Biochemist: The site poses a mixed problem: a greasy strand with exposed backbone, ringed by positive charge. A binder has to cover the grease, satisfy the backbone and cope with the charge. The target is a DUF2141 domain-containing protein from Sphingomonadaceae, and the binder is an antibody Fv, a VH paired with a VL. Both are numbered sequentially along each chain shown.
Target sequence: MRRLLPALIALPLLSAAAPESGVLTIDVGNVRVGKGVVHVDVCPEAKFLKEDCPWSGNARARVGETRVTVGNLPAGRYAVQAFLDENGNGKVDRGFLGIPKEGVGFSNDAKIRLGPPKFADAEFAFDGTGRTIRLNLRYFTGPSGPPAR
Starting antibody: VH: DVQLQESGPSLVKPSQTLSLTCSVTGDFESIYLWSWIRKFPGNRLEYMGYVLKDGETYYNPSLKSRISITRDTSKNQYYLDLNSVTTEDTATYYCANLLDNYWGQGTLVTVSA VL: DIVLTQSPATLSVTPGNSVSLSCRASQSVGNRLHWYQQKSHESPRLLIKAASELESGIPSRFSGSGSGTDFTLSINSVETEDFGMYFCQQDKSLPVTFGGGTKLEIK

Structure prediction before any mutation:
Amino acid sequence: MRRLLPALIALPLLSAAAPESGVLTIDVGNVRVGKGVVHVDVCPEAKFLKEDCPWSGNARARVGETRVTVGNLPAGRYAVQAFLDENGNGKVDRGFLGIPKEGVGFSNDAKIRLGPPKFADAEFAFDGTGRTIRLNLRYFTGPSGPPAR
Amino acid sequence: DVQLQESGPSLVKPSQTLSLTCSVTGDFESIYLWSWIRKFPGNRLEYMGYVLKDGETYYNPSLKSRISITRDTSKNQYYLDLNSVTTEDTATYYCANLLDNYWGQGTLVTVSA
Amino acid sequence: DIVLTQSPATLSVTPGNSVSLSCRASQSVGNRLHWYQQKSHESPRLLIKAASELESGIPSRFSGSGSGTDFTLSINSVETEDFGMYFCQQDKSLPVTFGGGTKLEIK
Repeated sequence: MRRLLPALIALPLLSAAAPESGVLTIDVGNVRVGKGVVHVDVCPEAKFLKEDCPWSGNARARVGETRVTVGNLPAGRYAVQAFLDENGNGKVDRGFLGIPKEGVGFSNDAKIRLGPPKFADAEFAFDGTGRTIRLNLRYFTGPSGPPAR
Repeated sequence: DVQLQESGPSLVKPSQTLSLTCSVTGDFESIYLWSWIRKFPGNRLEYMGYVLKDGETYYNPSLKSRISITRDTSKNQYYLDLNSVTTEDTATYYCANLLDNYWGQGTLVTVSA
Repeated sequence: DIVLTQSPATLSVTPGNSVSLSCRASQSVGNRLHWYQQKSHESPRLLIKAASELESGIPSRFSGSGSGTDFTLSINSVETEDFGMYFCQQDKSLPVTFGGGTKLEIK
């Protein structure tokens, strides 16, 4: 007499679904010229101000305001750093004492003097769904914004 | 275009205050940082300090509390005051915008009894 | 203070020949080393920034190299207008400092 035991069916949820990743939209204001690229980095605290920030985006510069999107951003706390790459060399050009020669800006419009702001001044929460934030570029050389009308 | 021009006395007596003016022609409001540099006899250059657009200053410790750098936005001018001068302060003095790479012509100041 | 030592103090050269000027820093300045030219009765003129970047309007016969503590300004095929003083300058640390200069003169 064969006894058949029904197999237990455990469907392991092999991945806890990560908090959904979403799209962060950054409206970058005070873009002085429609030349080059607006670049943004979305950095967790450990990567803030470092070259290997894991989330980034680019958009062709539009005078005044340029929208940049960064997809696949998980929930977390971040700071955004942005610059206008007018000459297309992929980096922030710097002058005397390391002062940026191109427009730079941070989330929360965190203040910039001779050095970058603290992470705490630029940080914000992202819930993993979708959000739009705004920041403005600041200039230390040349025009301080787009031509006035 | 921006132009810088130093002005002030060419001769100062020991123990007096050396006071120089840097006059700016052109877009004064776009300038973020102003420096003073001097060149001694024998071609030694010394960075003296800066003032920022927001009023923050830096002074070379070699000048201690003898130096003051200020600005007057209503006159498009920057100033150098160096107190208690000696003959060792004899030099050509330059105002400069080192961020945008503009230099004044320089003005020779002789400190002599 | 970061001391910049330039050598040689004087360099005599026949126009058309190439030269190299040395600047050595007492501690690392990364690439924060810049080169100026100053001719008689003129203000300093920026030639090279960030060790190797040619300033706009400077002839391509000028070039810079080095990082950290050892830096070189090279002039390929010296022209008569190139004679004068050359200074290196660092802005890695305050106070900003200059080298003692190299005089480039006709042989």
What does the starting interface look like?

Structural biologist: Every structure and every binding outcome here comes from a prediction model; nothing has been measured. In the starting model, target residues F96, L97 and I99 supply much of the greasy surface, with F140 and L114 nearby. VH L33, Y47, L98 and L99 and VL V96 all touch F96. VH D54 and E56 form salt bridges with target R113, while VL D91 hydrogen-bonds to the backbone of target L97. VL K49 sits near target K101, like charge facing like.

Biochemist: The first step pairs two mutations: Y to F at position 50 in VH, in CDR-H2, and V to Y at position 96 in VL, in CDR-L3. What happens?

Structural biologist: Computed binding goes down sharply, so the baseline stays the starting design. Y50 had touched target L97 and L114, and V96 had touched F96. With both changed, the model finds no placement it trusts, so there are no new contacts to read. The small V96 may leave no room for a bulky tyrosine, but this pair alone cannot say which mutation does the harm.

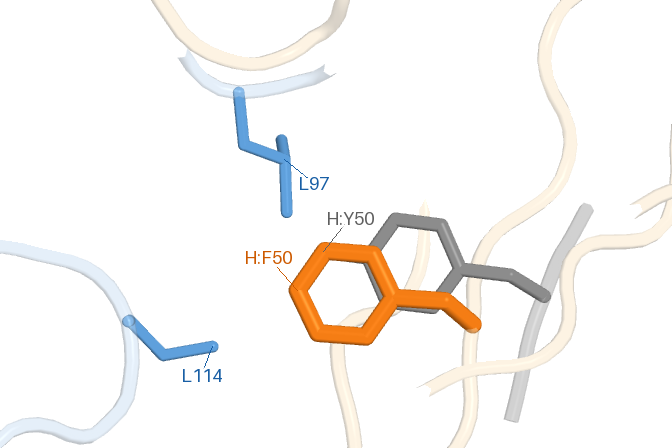
VH Y50F shown with target residues L97 and L114; the old side chain is gray, the new one orange and the target blue. Dashes in these pictures mark polar contacts in a single prediction; the description keeps to bonds found in a majority of the models.

Biochemist: Next, L to H at position 99 in VH, in the middle of CDR-H3.

Structural biologist: Computed binding goes up, and H99 joins the baseline. L99 had lain against G95, F96, I99, F140 and T141 of the target. H99 keeps the first three, and its side chain hydrogen-bonds to the backbone of F96 and P100, while its own backbone bonds to K101. VH S30 also gains a backbone bond to G142, and VH D100 a hydrogen bond to T141, though Y50 loses L97. The likely gain is polarity: histidine can bond to exposed strand backbone where leucine cannot.

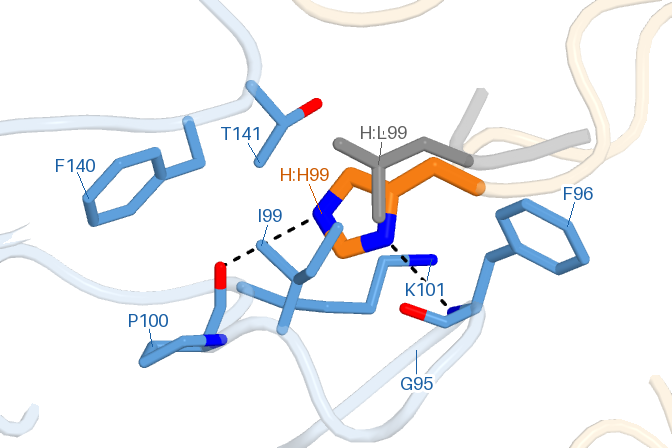
VH L99H shown with target residues G95, F96, I99, P100, K101, F140 and T141.

Biochemist: With H99 in place, take L to Y at position 52 in VH, in CDR-H2.

Structural biologist: Computed binding stays about level, so L52 remains in the baseline. L52 touches only target L114; Y52 touches L114 and reaches F140 as well. Neighboring Y32 also picks up contacts with Y139, T141 and the backbone of G142. The contacts do not explain why these extras bring no predicted benefit.

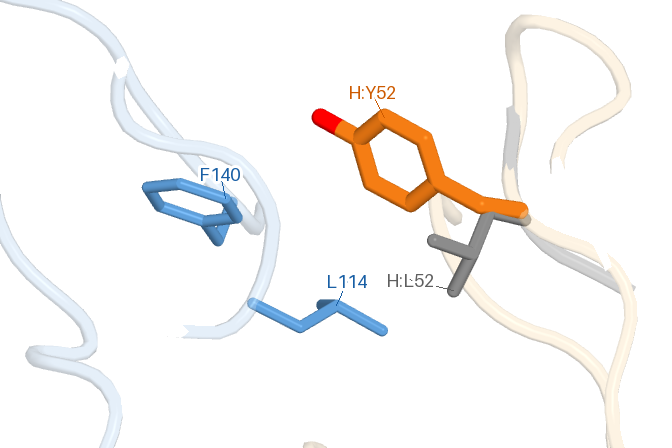
VH L52Y shown with target residues L114 and F140.

Biochemist: Two asparagines come next: L to N at position 98 in VH, in CDR-H3, and D to N at position 91 in VL, in CDR-L3.

Structural biologist: Together they send computed binding down by a wide margin, and neither is kept. L98 had covered target F96, which N98 now scarcely meets. D91 had touched F96 and L97 and bonded to the backbone of L97; N91 keeps only a faint contact with L97. The whole pose moves, and VL R32 loses its bond to the backbone of G95. Swapping a greasy side chain for a polar one over F96 probably hurts, but the two effects cannot be separated.

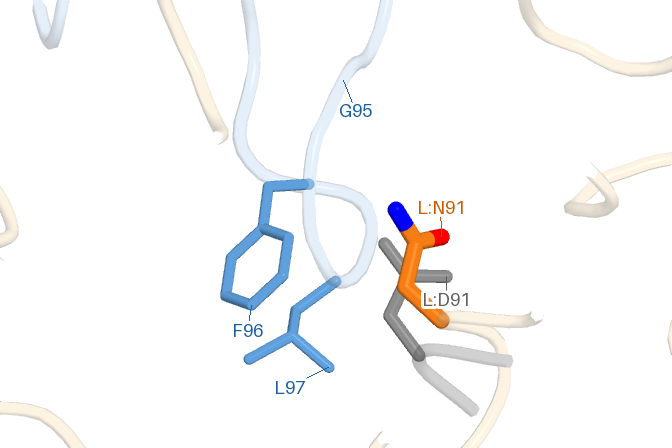
VL D91N shown with target residues G95, F96 and L97.

Biochemist: Now L to R at position 33 and S to W at position 35, both in CDR-H1 of VH.

Structural biologist: Computed binding drops steeply, and the baseline is unchanged. L33 had rested against target F96, while S35 had no lasting contact with the target. The model offers no reliable pose for the double mutant. A charged arginine is a poor match for a greasy phenylalanine, and a large tryptophan may disturb its surroundings; the step does not divide the blame.

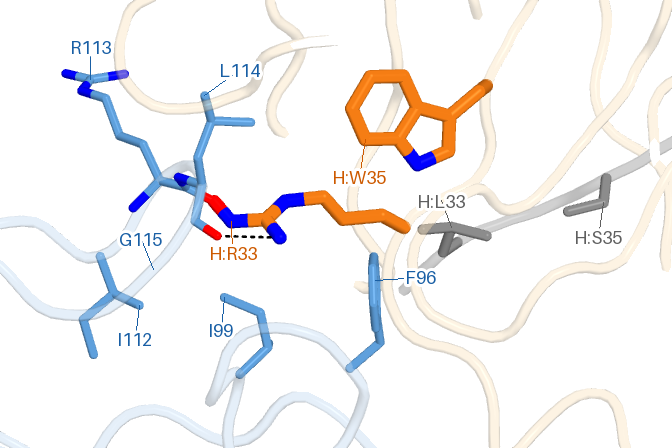
VH L33R and S35W shown with target residues F96, I99, I112, R113, L114 and G115.

Biochemist: What about Y to R at position 50, in CDR-H2, with D to N at position 100, in CDR-H3, both in VH?

Structural biologist: Down again, and far down, for computed binding; both mutations are dropped. In the baseline Y50 lies against target L114, and D100 hydrogen-bonds to T141. The mutant has no dependable pose. R50 would bring positive charge toward a surface that already holds R113, a plausible cause, but D100N changes at the same time.

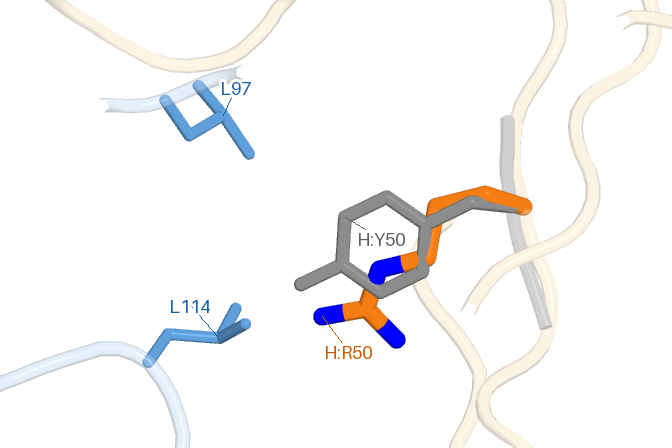
VH Y50R laid onto the earlier design's pose, with target residues L97 and L114.

Biochemist: Position 32 in VH, in CDR-H1, is a tyrosine. Try Y to P.

Structural biologist: Computed binding goes down, so Y32 stays. Y32 lies against target F140, and P32 still touches it. H99 gains a bond to T141, but S30 loses its contacts with G142 and D100 loses its bond to T141. Proline has no aromatic ring to offer F140, which may be part of the cost.

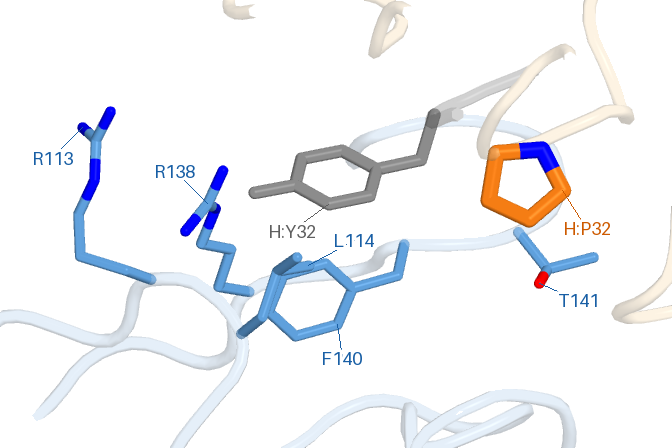
VH Y32P shown with target residues R113, L114, R138, F140 and T141.

Biochemist: And Y to I at that same VH position, joined by D to W at position 91 in VL?

Structural biologist: The pair takes computed binding down heavily, and the baseline holds. Y32 had met target F140; D91 had met F96 and L97 and bonded to the backbone of L97. No trustworthy pose emerges, so the model cannot show what replaces those contacts. Each mutation removes something, an aromatic ring or a negative charge, and the pair does not say which matters more.

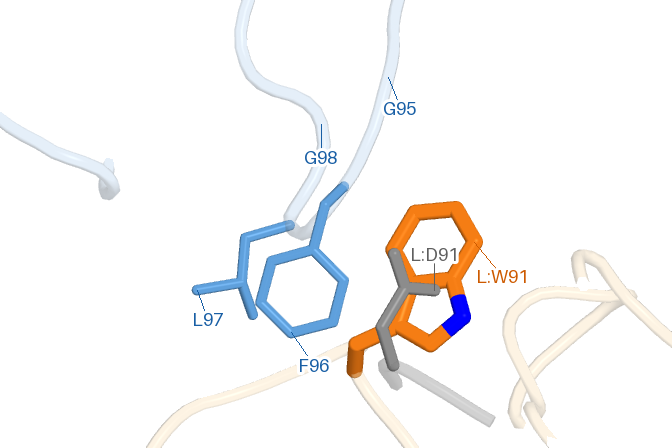
VL D91W shown with target residues G95, F96, L97 and G98.

Biochemist: Y to R at position 32 in VH, alone.

Structural biologist: Computed binding goes down, and Y32 is retained. On contacts alone this looks surprising: R32 still touches target F140 and adds hydrogen bonds to the backbone of Y139 and G142, while H99 gains one to T141. One possible reason is that R32 adds positive charge near target R138.

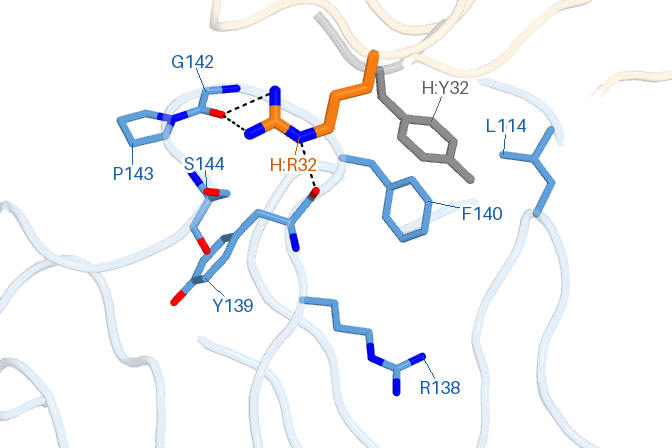
VH Y32R shown with target residues L114, R138, Y139, F140, G142, P143 and S144.

Biochemist: Then a greasy, uncharged replacement at the same place: Y to L at position 32.

Structural biologist: That also lowers computed binding, and the baseline keeps its tyrosine. L32 touches target F140 just as Y32 does, and no other contact is listed as changing. Grease alone seems not to be enough; the missing aromatic ring is a reasonable suspect.

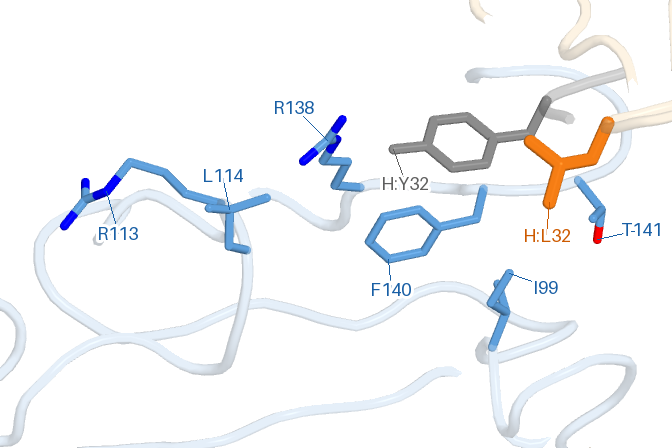
VH Y32L shown with target residues I99, R113, L114, R138, F140 and T141.

Biochemist: Two more in CDR-H1 of VH: I to S at position 31 and L to I at position 33.

Structural biologist: Computed binding goes up, and both mutations enter the baseline beside H99. Position 31 has no steady contact with the target before or after. L33 had touched target F96; I33 touches F96 and I99, and Y50 regains L97. The branched, greasy isoleucine suits this surface, so I33 may well contribute, but I31S is never tested alone.

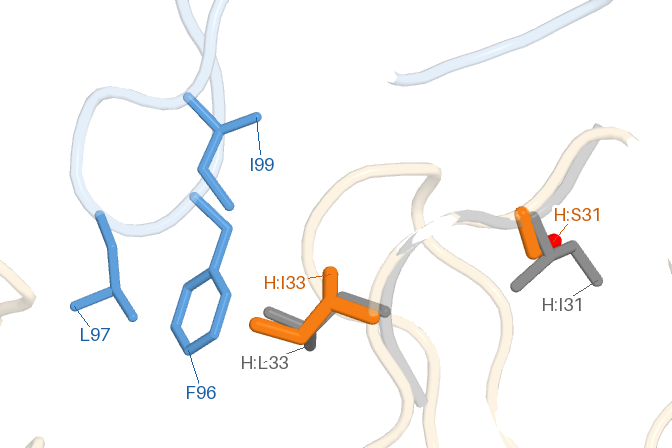
VH L33I and I31S shown with target residues F96, L97 and I99.

Biochemist: D to W at position 91 in VL, this time by itself.

Structural biologist: Computed binding plunges, and D91 stays. W91 covers more surface, touching target G95, F96 and L97, but the bond from D91 to the backbone of L97 is gone, as is the one from VL R32 to the backbone of G95. Lost polar bonding probably outweighs the added grease. It also shows that this mutation can do great harm without Y32I.

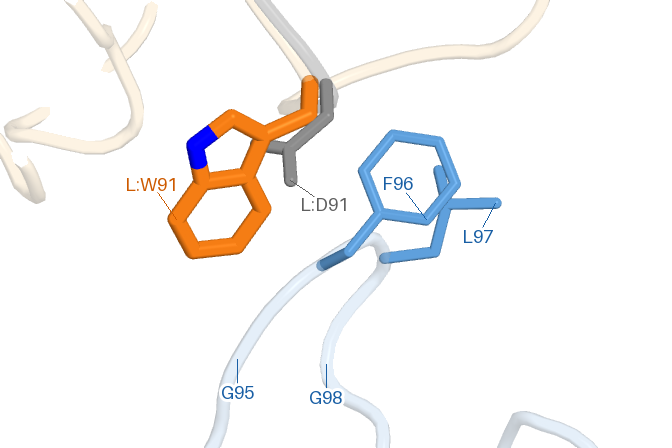
VL D91W shown with target residues G95, F96, L97 and G98.

Biochemist: Back to position 33 in VH, with I to T.

Structural biologist: Computed binding goes down, so I33 is kept. T33 still meets target F96 but loses I99. Y50 trades L97 for F96, and H99 gains a bond to the backbone of F140 while losing its contact with K101. Threonine is similar in size to isoleucine but more polar, a likely disadvantage against this greasy patch.

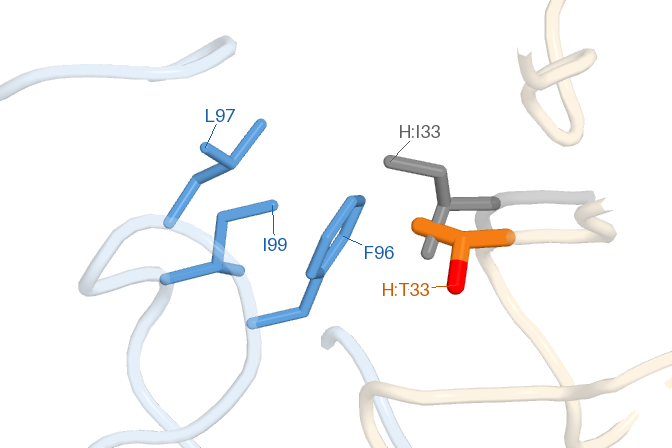
VH I33T shown with target residues F96, L97 and I99.

Biochemist: Y to P at position 32 together with H to D at position 99, both in VH. Target K101 is close by.

Structural biologist: Computed binding falls far, despite the charge pairing. D99 and D100 both form salt bridges with target K101, and D99 still bonds to the backbone of F96. But D99 loses the contacts H99 made with G95, F96 and I99, and its bond to the backbone of P100; D54 also loses its salt bridge with R113. A small charged side chain probably covers grease poorly. Y32P lowered computed binding alone on the earlier baseline, so H99D need not carry all the loss.

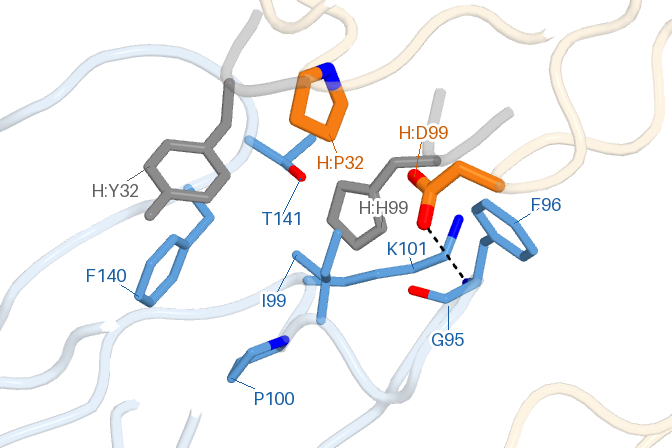
VH H99D and Y32P shown with target residues G95, F96, I99, P100, K101, F140 and T141.

Biochemist: Y to F at position 50 in VH, now without a partner.

Structural biologist: Computed binding barely moves, and Y50 remains. Both side chains touch target L97 and L114, so the ring appears to matter more than the hydroxyl. That turns suspicion for the first step's loss toward V96Y in VL, though the baseline has changed since then.

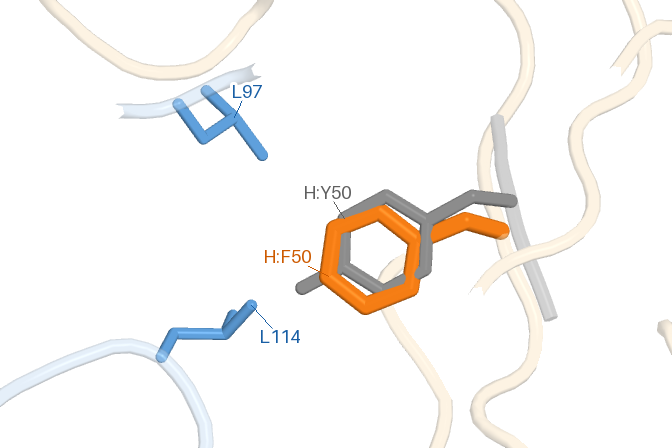
VH Y50F shown with target residues L97 and L114.

Biochemist: And Y to S at position 32 in VH?

Structural biologist: Computed binding sinks a long way, leaving the baseline intact. S32 hardly reaches target F140. I33 shifts from I99 to F140, Y50 from L97 to F96, and D54 from R113 to R138. Serine is probably too small and polar to replace the tyrosine.

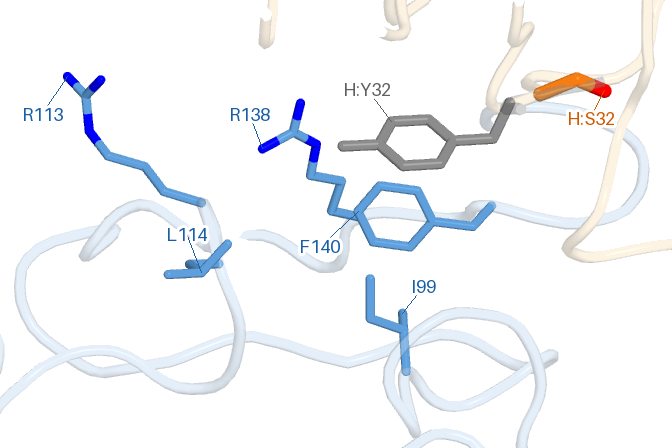
VH Y32S shown with target residues I99, R113, L114, R138 and F140.

Biochemist: So which design stands at the end?

Structural biologist: The one carrying I31S, L33I and L99H, all in VH. Its computed binding is far above the start, though the model is only moderately confident in the interface.
Final antibody: VH: DVQLQESGPSLVKPSQTLSLTCSVTGDFESSYIWSWIRKFPGNRLEYMGYVLKDGETYYNPSLKSRISITRDTSKNQYYLDLNSVTTEDTATYYCANLHDNYWGQGTLVTVSA VL: DIVLTQSPATLSVTPGNSVSLSCRASQSVGNRLHWYQQKSHESPRLLIKAASELESGIPSRFSGSGSGTDFTLSINSVETEDFGMYFCQQDKSLPVTFGGGTKLEIK

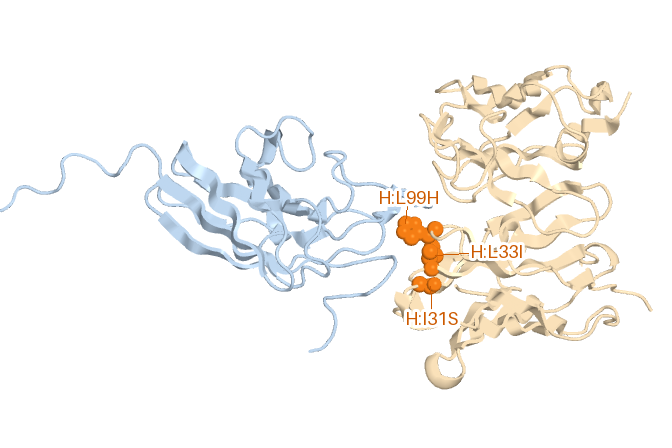
The whole final complex, target pale blue and binder pale orange, with side chains that differ from the start as orange spheres.

Biochemist: What does this target want from a binder?

Structural biologist: The predictions favor a greasy center with polar bonds around it. At VH 33, facing target F96 and I99, they favor isoleucine over threonine; arginine fails there too, though only alongside S35W. At VH 32, against F140, they favor tyrosine: proline, arginine and leucine all do worse, and serine much worse. Contact with F140 is evidently not sufficient.

At VH 99, histidine does better than leucine by combining contact with backbone bonding; aspartate looks poor despite its salt bridge, but was tried only with Y32P. VH 50 accepts tyrosine or phenylalanine over L97 and L114, while arginine is doubtful. VH 52 tolerates leucine or tyrosine.

In VL, the predictions favor keeping D91 for its bond to the backbone of L97, and avoiding tryptophan there. Keeping V96 small and L98 of VH greasy also looks prudent, though both were changed only in pairs. D54 and E56 of VH answer the positive charge of R113; neither was mutated, so their worth is inferred from contacts alone. The broader caution is that extra contacts do not guarantee better computed binding.